Client: The target is a transport-associated protein from Planctomycetales: MEALAPACALVDHVHGLLSQSPHIAPRDLQVIADEGAVRLHGTVGSFFQKQMAQELLRRVDGVERIENLLQVNW

The starting antibody Fv is: VH: EVQLVESGGGLVQPGGSLRLSCAASGFTFSEYYIHWVRQAPGKGLEWVASIFPEVSYTSYADSVKGRFTISADTSKNTAYLQMNSLRAEDTAVYYCARNGDPDTGSYDFLPYWGQGTLVTVSS VL: DIQMTQSPSSLSASVGDRVTITCRASQSIKSFLAWYQQKPGKAPKLLIYSASYLQSGVPSRFSGSRSGTDFTLTISSLQPEDFATYYCQQSLSSPFEVTFGQGTKVEIK

The predicted pose of the binder on its target:
């Protein structure tokens, strides 16, 4: 996974925020960032968790657009 | 194709009740927000309520809180808006809408709308 | 409590004109803004999402831009089918407790 220099801290922050959230609980989380566009890969247990990841990231400084490719696996 | 069809609008007296329906097809109903957005005659758009059907997570505009209840029946792919204690200012076309696909960036916005159902609250 | 102020409230233009509509947010919403087109008797149609991204099926004459809390919808060469009312909408608030601007009506001159 590659992050641009201004996005490196953003990737680490987003990854930490999602990985540590008890409400989202992602598995195999990968975060890719490019100039404020954030793309998420990984697995969550419900569509609500996928949506909560979206809503959490909307509030993060530096996140301007989100492509949410988290997969839902019961 | 994504389709949303509203029904249940009509003429009602102040203080009365109506129940609107939003029948959904062409997508997995439980994985998206369903919203009600209304538009009074000659006025702009006003968000009313939202539900995430998988867990029945709801929210309401202050103007309708305590009077309107949004719900969903996932077995029928249908969302509902129960409107009680109706007032003249609730007169509007009521649209249902769905958020965008998650991989498109439009996930935070409303690309899919029904054609609306008219509610008239008048003596 | 994020307020969206659109300007102008209406404008008159001719086919072929360049049309610019603005929307100002009362506080930073980053790029969480959309533009919608609505014709009389019809539902709104999403044109632009995330401030500047064109929705699928929308003609390339439509574009969006951002400068701080000021957002602009531009129609580069107005067509007869573009006479409509345009709304901006912020979506920073959760869970879509969103604010629409009051609308801008674009009329034929």
């Amino acid at each position: 996974m590659e992050a641009l220099a201004p996005a490196c801290a953003l990737v680490d922050h987003v990854h930490g925020l999602l990985s540590q959230s008890p409400h989202i609980a992602p598995r195999d989380l990968q975060v890719i960032a490019d100039e404020g566009a954030v793309r998420l890969h990984g697995t969550v247990g419900s569509f609500f968790q996928k949506q909560m990841a979206q809503e959490l990231l909307r509030r993060v400084d530096g996140v301007e657009r989100i492509e949410n490719l988290l997969q839902v696996n019961w | 194709e994504v389709q949303l069809v509203e029904s249940g609008g009509g003429l009602v007296q102040p203080g009365g009740s109506l129940r609107l329906s939003c029948a959904a097809s062409g997508f997995t109903f439980s994985e998206y927000y369903i919203h009600w957005v209304r538009q009074a005659p000659g006025k702009g758009l006003e968000w009313v309520a939202s539900i995430f059907p998988e867990v029945s997570y709801t929210s309401y505009a202050d103007s309708v809180k305590g009077r309107f209840t949004i719900s969903a029946d996932t077995s029928k792919n249908t969302a509902y808006l129960q409107m009680n204690s109706l007032r003249a200012e609730d007169t509007a076309v009521y649209y249902c809408a769905r958020n965008g696909d998650p991989d498109t960036g439009s996930y935070d916005f409303l690309p899919y709308w029904g054609q609306g159902t008219l509610v008239t609250v008048s003596s | 409590d994020i307020q969206m102020t659109q300007s102008p409230s209406s404008l008159s233009a001719s086919v072929g004109d360049r049309v610019t509509i603005t929307c100002r947010a009362s506080q930073s919403i980053k790029s969480f803004l959309a533009w919608y087109q609505q014709k009389p008797g019809k539902a709104p149609k999403l044109l632009i999402y995330s401030a500047s991204y064109l929705q699928s099926g929308v003609p390339s004459r439509f574009s969006g831009s951002r400068s701080g809390t000021d957002f602009t919808l531009t129609i580069s060469s107005l067509q007869p089918e573009d006479f409509a009312t345009y709304y901006c909408q912020q979506s920073l608030s959760s869970p879509f407790e969103v604010t629409f601007g009051q609308g801008t009506k674009v009329e034929i001159k």

Consultant: Every structure and binding outcome here is a prediction from modelling, not a measurement.

Client: Verdict on heavy Y33N with light L92W, S94Y and P95N, numbering each chain sequentially?

Consultant: Detrimental, as predicted against the starting design, our first reference. Heavy Tyr33 in CDR-H1 rests against target Gln51 and hydrogen-bonds to target Glu55; the shorter Asn loses that bond. In CDR-L3, light Trp92 and Tyr94 reach target Arg59, and light Asn95 bonds to Glu55 through its backbone, but these gains apparently fall short.

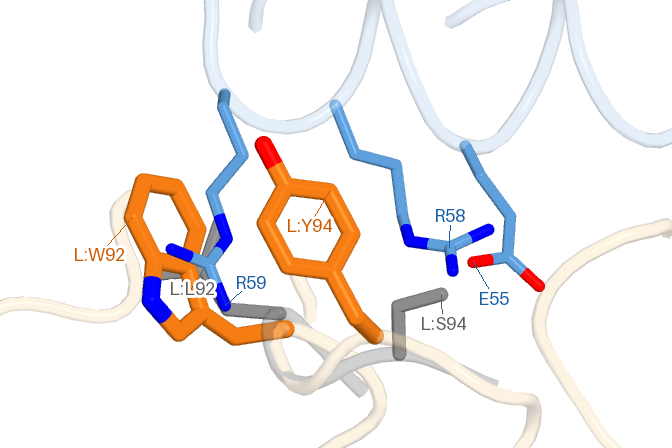
Light S94Y and L92W beside target Glu55, Arg58 and Arg59, with old side chains gray, new ones orange and target residues blue. Only one of the repeated predictions is pictured each time, with dashes for its possible hydrogen bonds; the text follows the consensus of the predictions, so the two can differ.

Client: What happens to affinity with heavy F52I and E54F plus light F32Q and S93D?

Consultant: Predicted affinity falls sharply, and no reliable complex emerges. In the reference's CDR-H2, heavy Phe52 nestles against target Phe47, Phe48 and Gln51, while heavy Glu54 hydrogen-bonds to the backbone of Phe47 and Phe48. Light Phe32 lies against target Arg58, Glu64 and Ile66. Losing these together may unseat both chains.

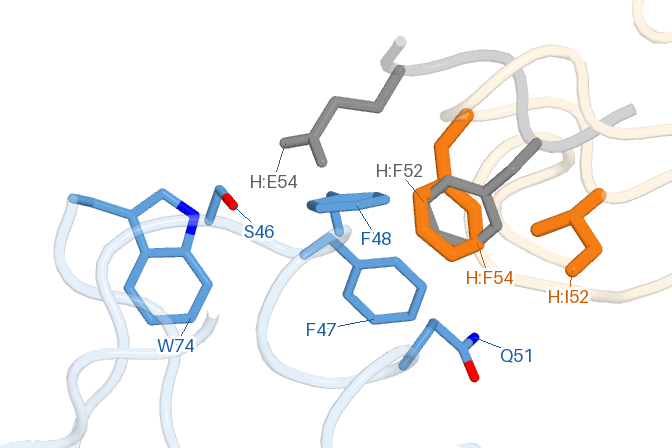
Heavy E54F and F52I near target Ser46, Phe47, Phe48 and Gln51.

Client: Tell me whether heavy G105S with Y107V affects binding.

Consultant: It seems to: predicted binding improves, and this becomes the reference. In CDR-H3, heavy Tyr107 contacts target Gln51, Gln54 and Asn68, whereas Val keeps only Gln54. Heavy Ser105 just grazes the target. Light Leu92 gains a backbone bond to target Arg58, but heavy Pro102 loses target Asn68, so the contacts don't readily explain the gain.

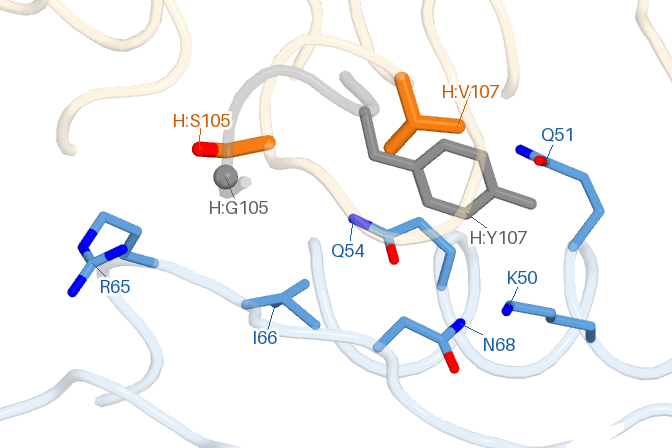
Heavy Y107V and G105S near target Gln51, Gln54, Arg65, Ile66 and Asn68.

Client: Would heavy E31M, V107I and D108N with light Y53F make a stronger or weaker candidate?

Consultant: Much weaker, the model suggests. Heavy Asp108 forms a salt bridge with target Arg58 and a hydrogen bond with target Gln54; neutral Asn keeps neither. Light Phe53 lacks the hydroxyl that bonds to target Arg65. Heavy Met31 and Ile107 preserve their positions' contacts, so the polar losses are likelier causes.

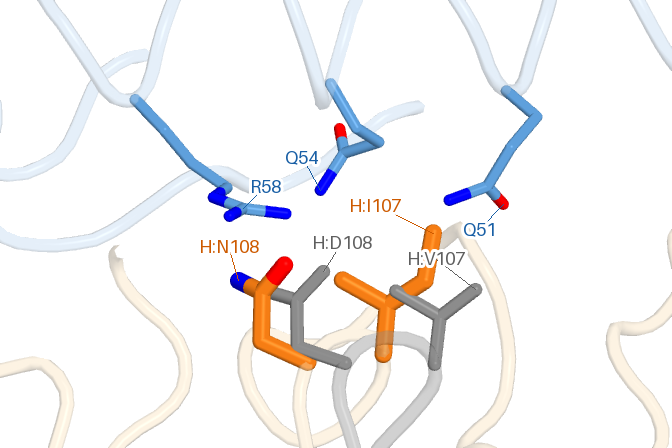
Heavy D108N and V107I beside target Gln51, Gln54 and Arg58.

Client: Is the light Y53R and P95I variant stronger or weaker than the reference?

Consultant: Far weaker, by prediction. Light Arg53 in CDR-L2 trades a hydrogen bond to target Arg65 for probable repulsion between positive charges. Light Ile95 gains contact with target Glu55, but heavy Tyr33 loses its bond to that residue, and heavy Asp108 its bond to target Gln54.

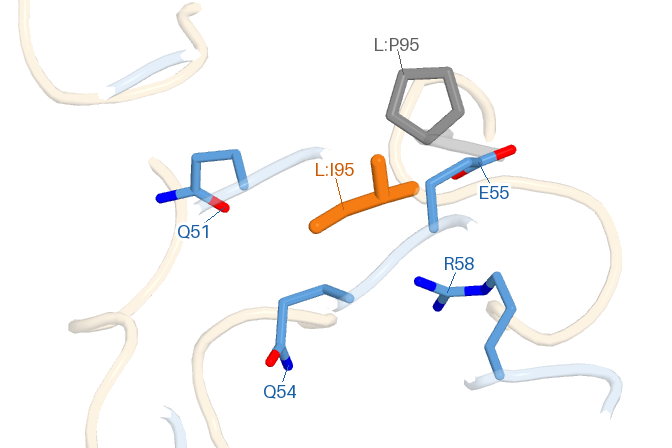
Light P95I near target Gln51, Gln54, Glu55 and Arg58.

Client: Verdict on heavy E31Q, Y33H and F52Y with light F32Y?

Consultant: Strongly detrimental in the model. Heavy His33 no longer reaches target Glu55. Heavy Tyr52 gains a bond to target Phe47's backbone but leaves Gln51, and light Tyr32 keeps only target Arg58. Heavy Gln31 still touches Phe47. Aromatic rings are apparently not freely interchangeable here.

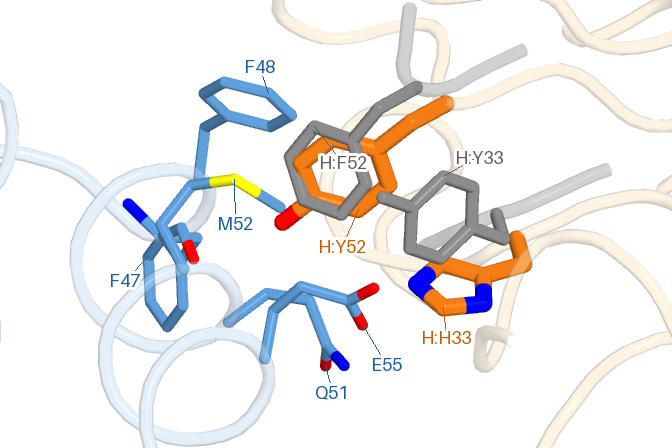
Heavy F52Y and Y33H beside target Phe47, Phe48, Gln51 and Glu55.

Client: What happens to affinity when heavy E54M and light F32K are introduced?

Consultant: Computed affinity drops steeply, with no dependable placement on the target. Heavy Met54 lacks the carboxylate that bonds to the backbone of target Phe47 and Phe48. Light Lys32 puts a positive charge where a ring meets target Arg58. Either could be responsible.

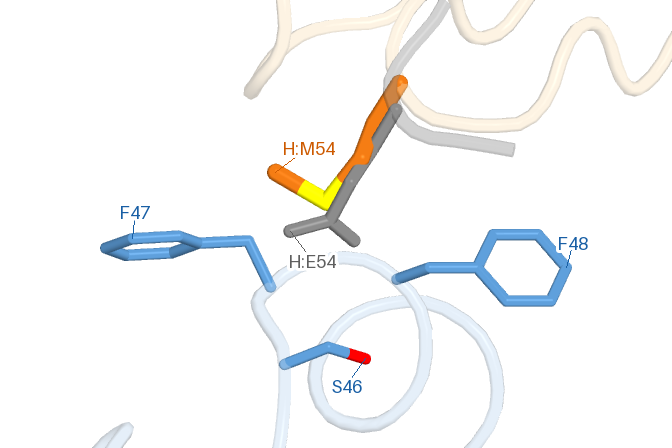
Heavy E54M near target Ser46, Phe47 and Phe48.

Client: Tell me whether heavy E54V with light F32D affects binding.

Consultant: It seems to: modelled binding weakens greatly, and the arrangement is again uncertain. Light Asp32 might suit target Arg58, but it sacrifices the ring and sits near acidic target Glu64. Heavy Val54 cannot make the glutamate's hydrogen bonds. Neither charge at light 32 helps in these pairings, though heavy Glu54 is missing from both.

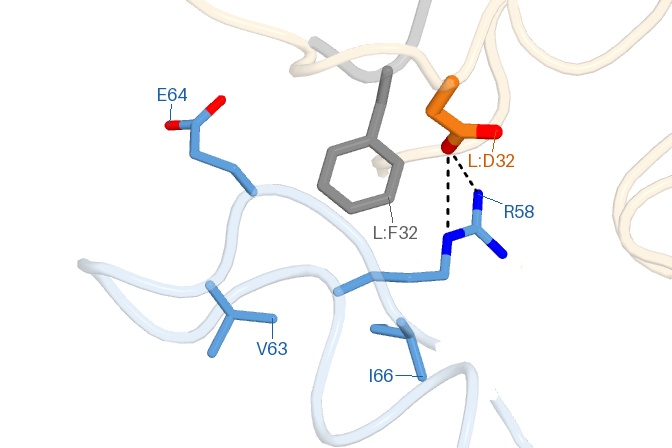
Light F32D near target Arg58, Glu64 and Ile66.

Client: Would heavy N99S with light S93I be a stronger or weaker candidate?

Consultant: Weaker, the prediction says. Light Ser93 in the reference bonds to target Arg58 through its backbone. Ile loses this, perhaps because its branched side chain shifts the loop. Heavy Ser99 gives up only a faint contact with target Gln51.

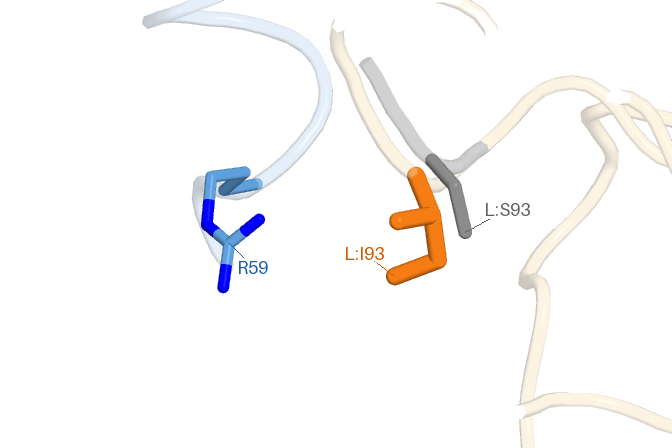
Light S93I beside target Arg59.

Client: Is heavy Y57I with D108N stronger or weaker than the reference?

Consultant: Much weaker, as modelled. Heavy Ile57 still touches target Phe48, as Tyr does, while heavy Asn108 again forfeits the bonds to target Arg58 and Gln54. That recurring loss suggests the negative charge matters, although D108N never appears alone.

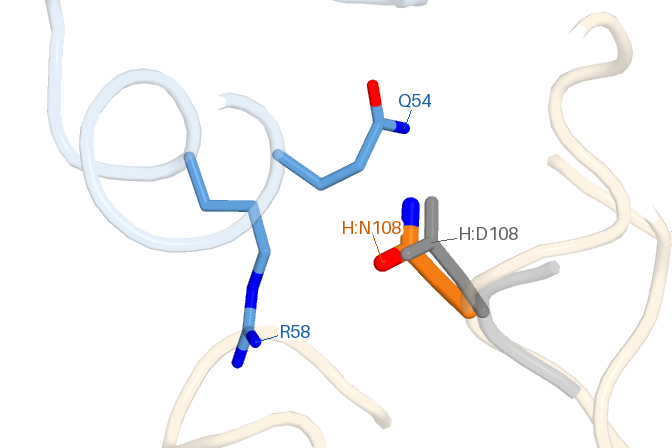
Heavy D108N beside target Gln54 and Arg58.

Client: Verdict on heavy D103I with light S94K?

Consultant: Detrimental, by prediction. Heavy Ile103 sits more closely against target Leu69 than Asp does, but removes a negative charge near target Lys50. Light Lys94 loses serine's hydrogen bond to target Glu55 and only brushes Arg59. The added hydrophobic contact seems not to compensate.

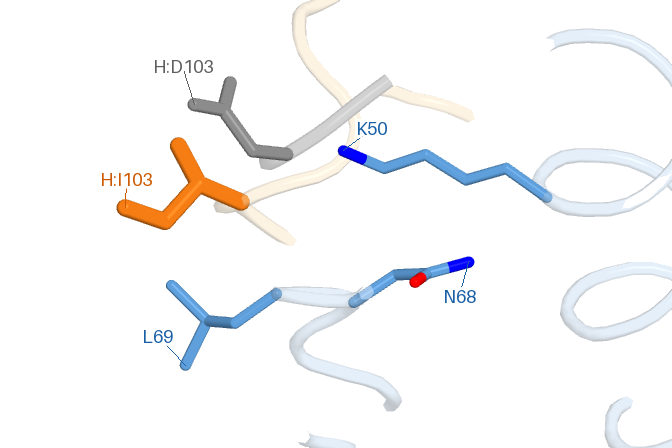
Heavy D103I near target Lys50, Asn68 and Leu69.

Client: What happens to affinity with heavy Y33F, P102L and S105R plus light S94T?

Consultant: Expected affinity falls a long way. Without the hydroxyl, heavy Phe33 cannot bond to target Glu55, and light Thr94 bonds to target Arg59 instead of Glu55. Heavy Arg105 brings a like charge close to target Arg65. These changes probably outweigh heavy Leu102's added contact with target Gln51.

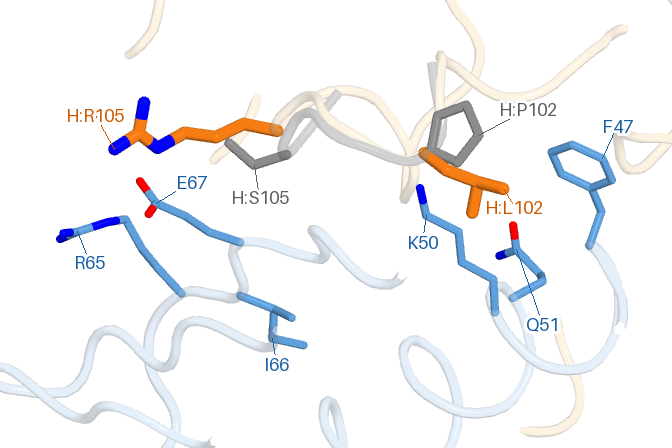
Heavy P102L and S105R near target Lys50, Gln51 and Arg65.

Client: Tell me whether light S31N, S50D, L92I and V98F affect binding.

Consultant: They seem to: computed binding improves, making this the new reference. Light Ser50 has no steady contact, whereas Asp forms a salt bridge and a backbone hydrogen bond with target Arg65. Light Asn31 reaches further than Ser, bonding to target Glu64's backbone and leaning on Arg65. Light Ile92 keeps the backbone bond to target Arg58, and light Phe98 has no lasting contact. Better engagement of Arg65 is plausibly the reason, but no replacement is isolated.

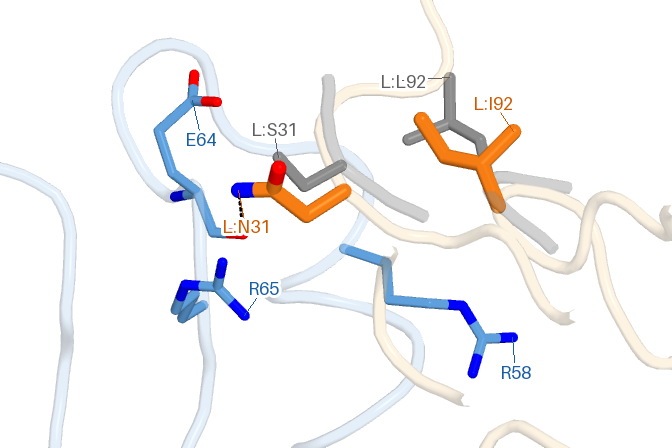
Light L92I and S31N beside target Arg58, Glu64 and Arg65.

Client: Would heavy P102R and S105I with light S91R and F96L be a stronger or weaker candidate?

Consultant: Far weaker, in the model. Light Arg91 gains a salt bridge with target Glu55 but crowds positively charged Arg58, which loses its backbone bonds from light Ile92 and Ser94. Heavy Arg102 leaves target Lys50 for Phe47, while heavy Ile105 and light Leu96 remain peripheral. The new charge pair seems to cost more than it supplies.

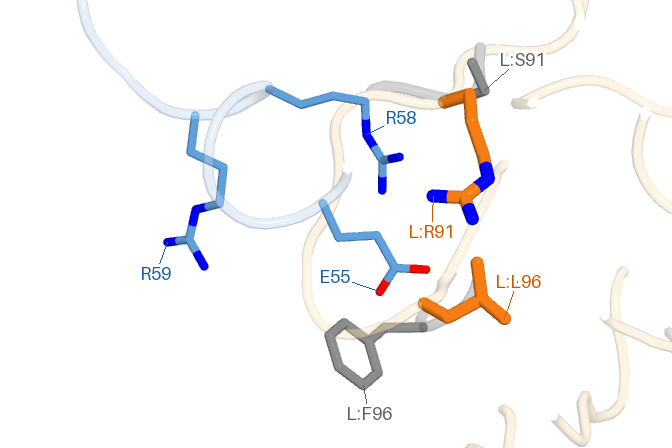
Light S91R and F96L near target Glu55, Arg58 and Arg59.

Client: Is heavy F52P with light K30T, Y53G and S91T stronger or weaker than the reference?

Consultant: Much weaker by prediction, with no trustworthy binding geometry. Light Lys30 in CDR-L1 hydrogen-bonds to the backbone of target Arg58, Val60 and Val63, where a helix ends, and Thr is probably too short to substitute. The rings at heavy 52 and light 53 also disappear, so the cause is unresolved.

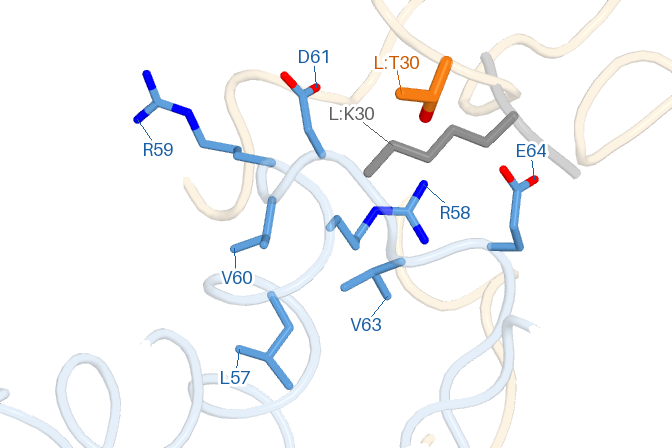
Light K30T near target Arg58, Val60, Val63 and Glu64.

Client: Verdict on heavy F52I and D103H with light F32Q and P95V?

Consultant: Strongly detrimental as computed, and the complex cannot be modelled with confidence. Heavy Asp103 in this reference forms a salt bridge with target Lys50, which His cannot reproduce, and light Pro95 rests on target Glu55. Heavy Phe52 and light Phe32 are lost too, this time with heavy Glu54 intact, which is consistent with those rings mattering.

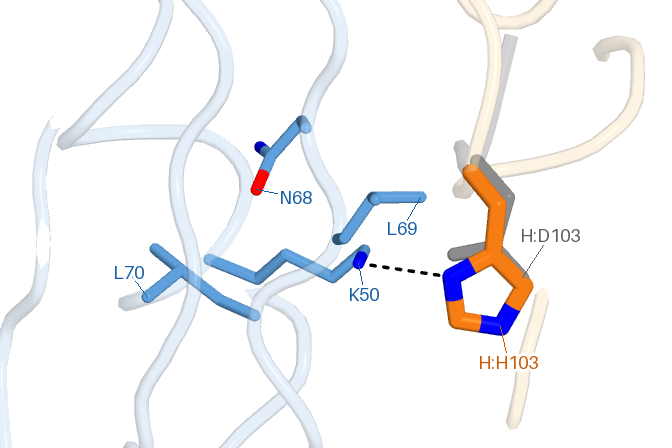
Heavy D103H near target Lys50, Asn68 and Leu69.

Client: Which design comes out best?

Consultant: The one combining the steps that bring heavy G105S and Y107V and light S31N, S50D, L92I and V98F. It is predicted to bind far better than the start: VH: EVQLVESGGGLVQPGGSLRLSCAASGFTFSEYYIHWVRQAPGKGLEWVASIFPEVSYTSYADSVKGRFTISADTSKNTAYLQMNSLRAEDTAVYYCARNGDPDTSSVDFLPYWGQGTLVTVSS VL: DIQMTQSPSSLSASVGDRVTITCRASQSIKNFLAWYQQKPGKAPKLLIYDASYLQSGVPSRFSGSRSGTDFTLTISSLQPEDFATYYCQQSISSPFEFTFGQGTKVEIK

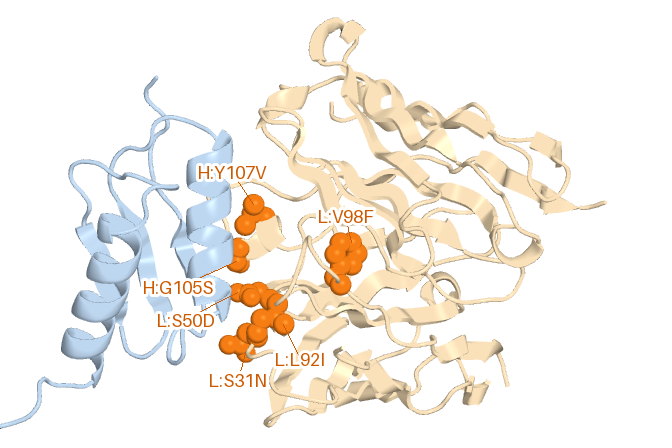
The final complex, with the target pale blue, the binder pale orange and side chains that differ from the start as orange spheres.

Client: What does this target want from a binder?

Consultant: The predictions favor acidic partners for its basic residues: heavy Asp108 for target Arg58, light Asp50 for target Arg65 and heavy Asp103 for target Lys50. They favor phenylalanine at heavy 52, against target Phe47 and Phe48, and at light 32, against target Arg58 and Ile66. Tyrosine suits heavy 33 and light 53, where its hydroxyl reaches target Glu55 and Arg65 respectively.

The target's exposed backbone is met by heavy Glu54, light Lys30 and light Asn31, while the CDR-L3 backbone holds target Arg58. A compact Val appears sufficient at heavy 107.

The predictions disfavor new positive charges beside target Arg58 or Arg65, neutralizing heavy Asp108, and trading established hydrogen bonds for bulk. Since every step combines replacements, each single-position preference remains an inference.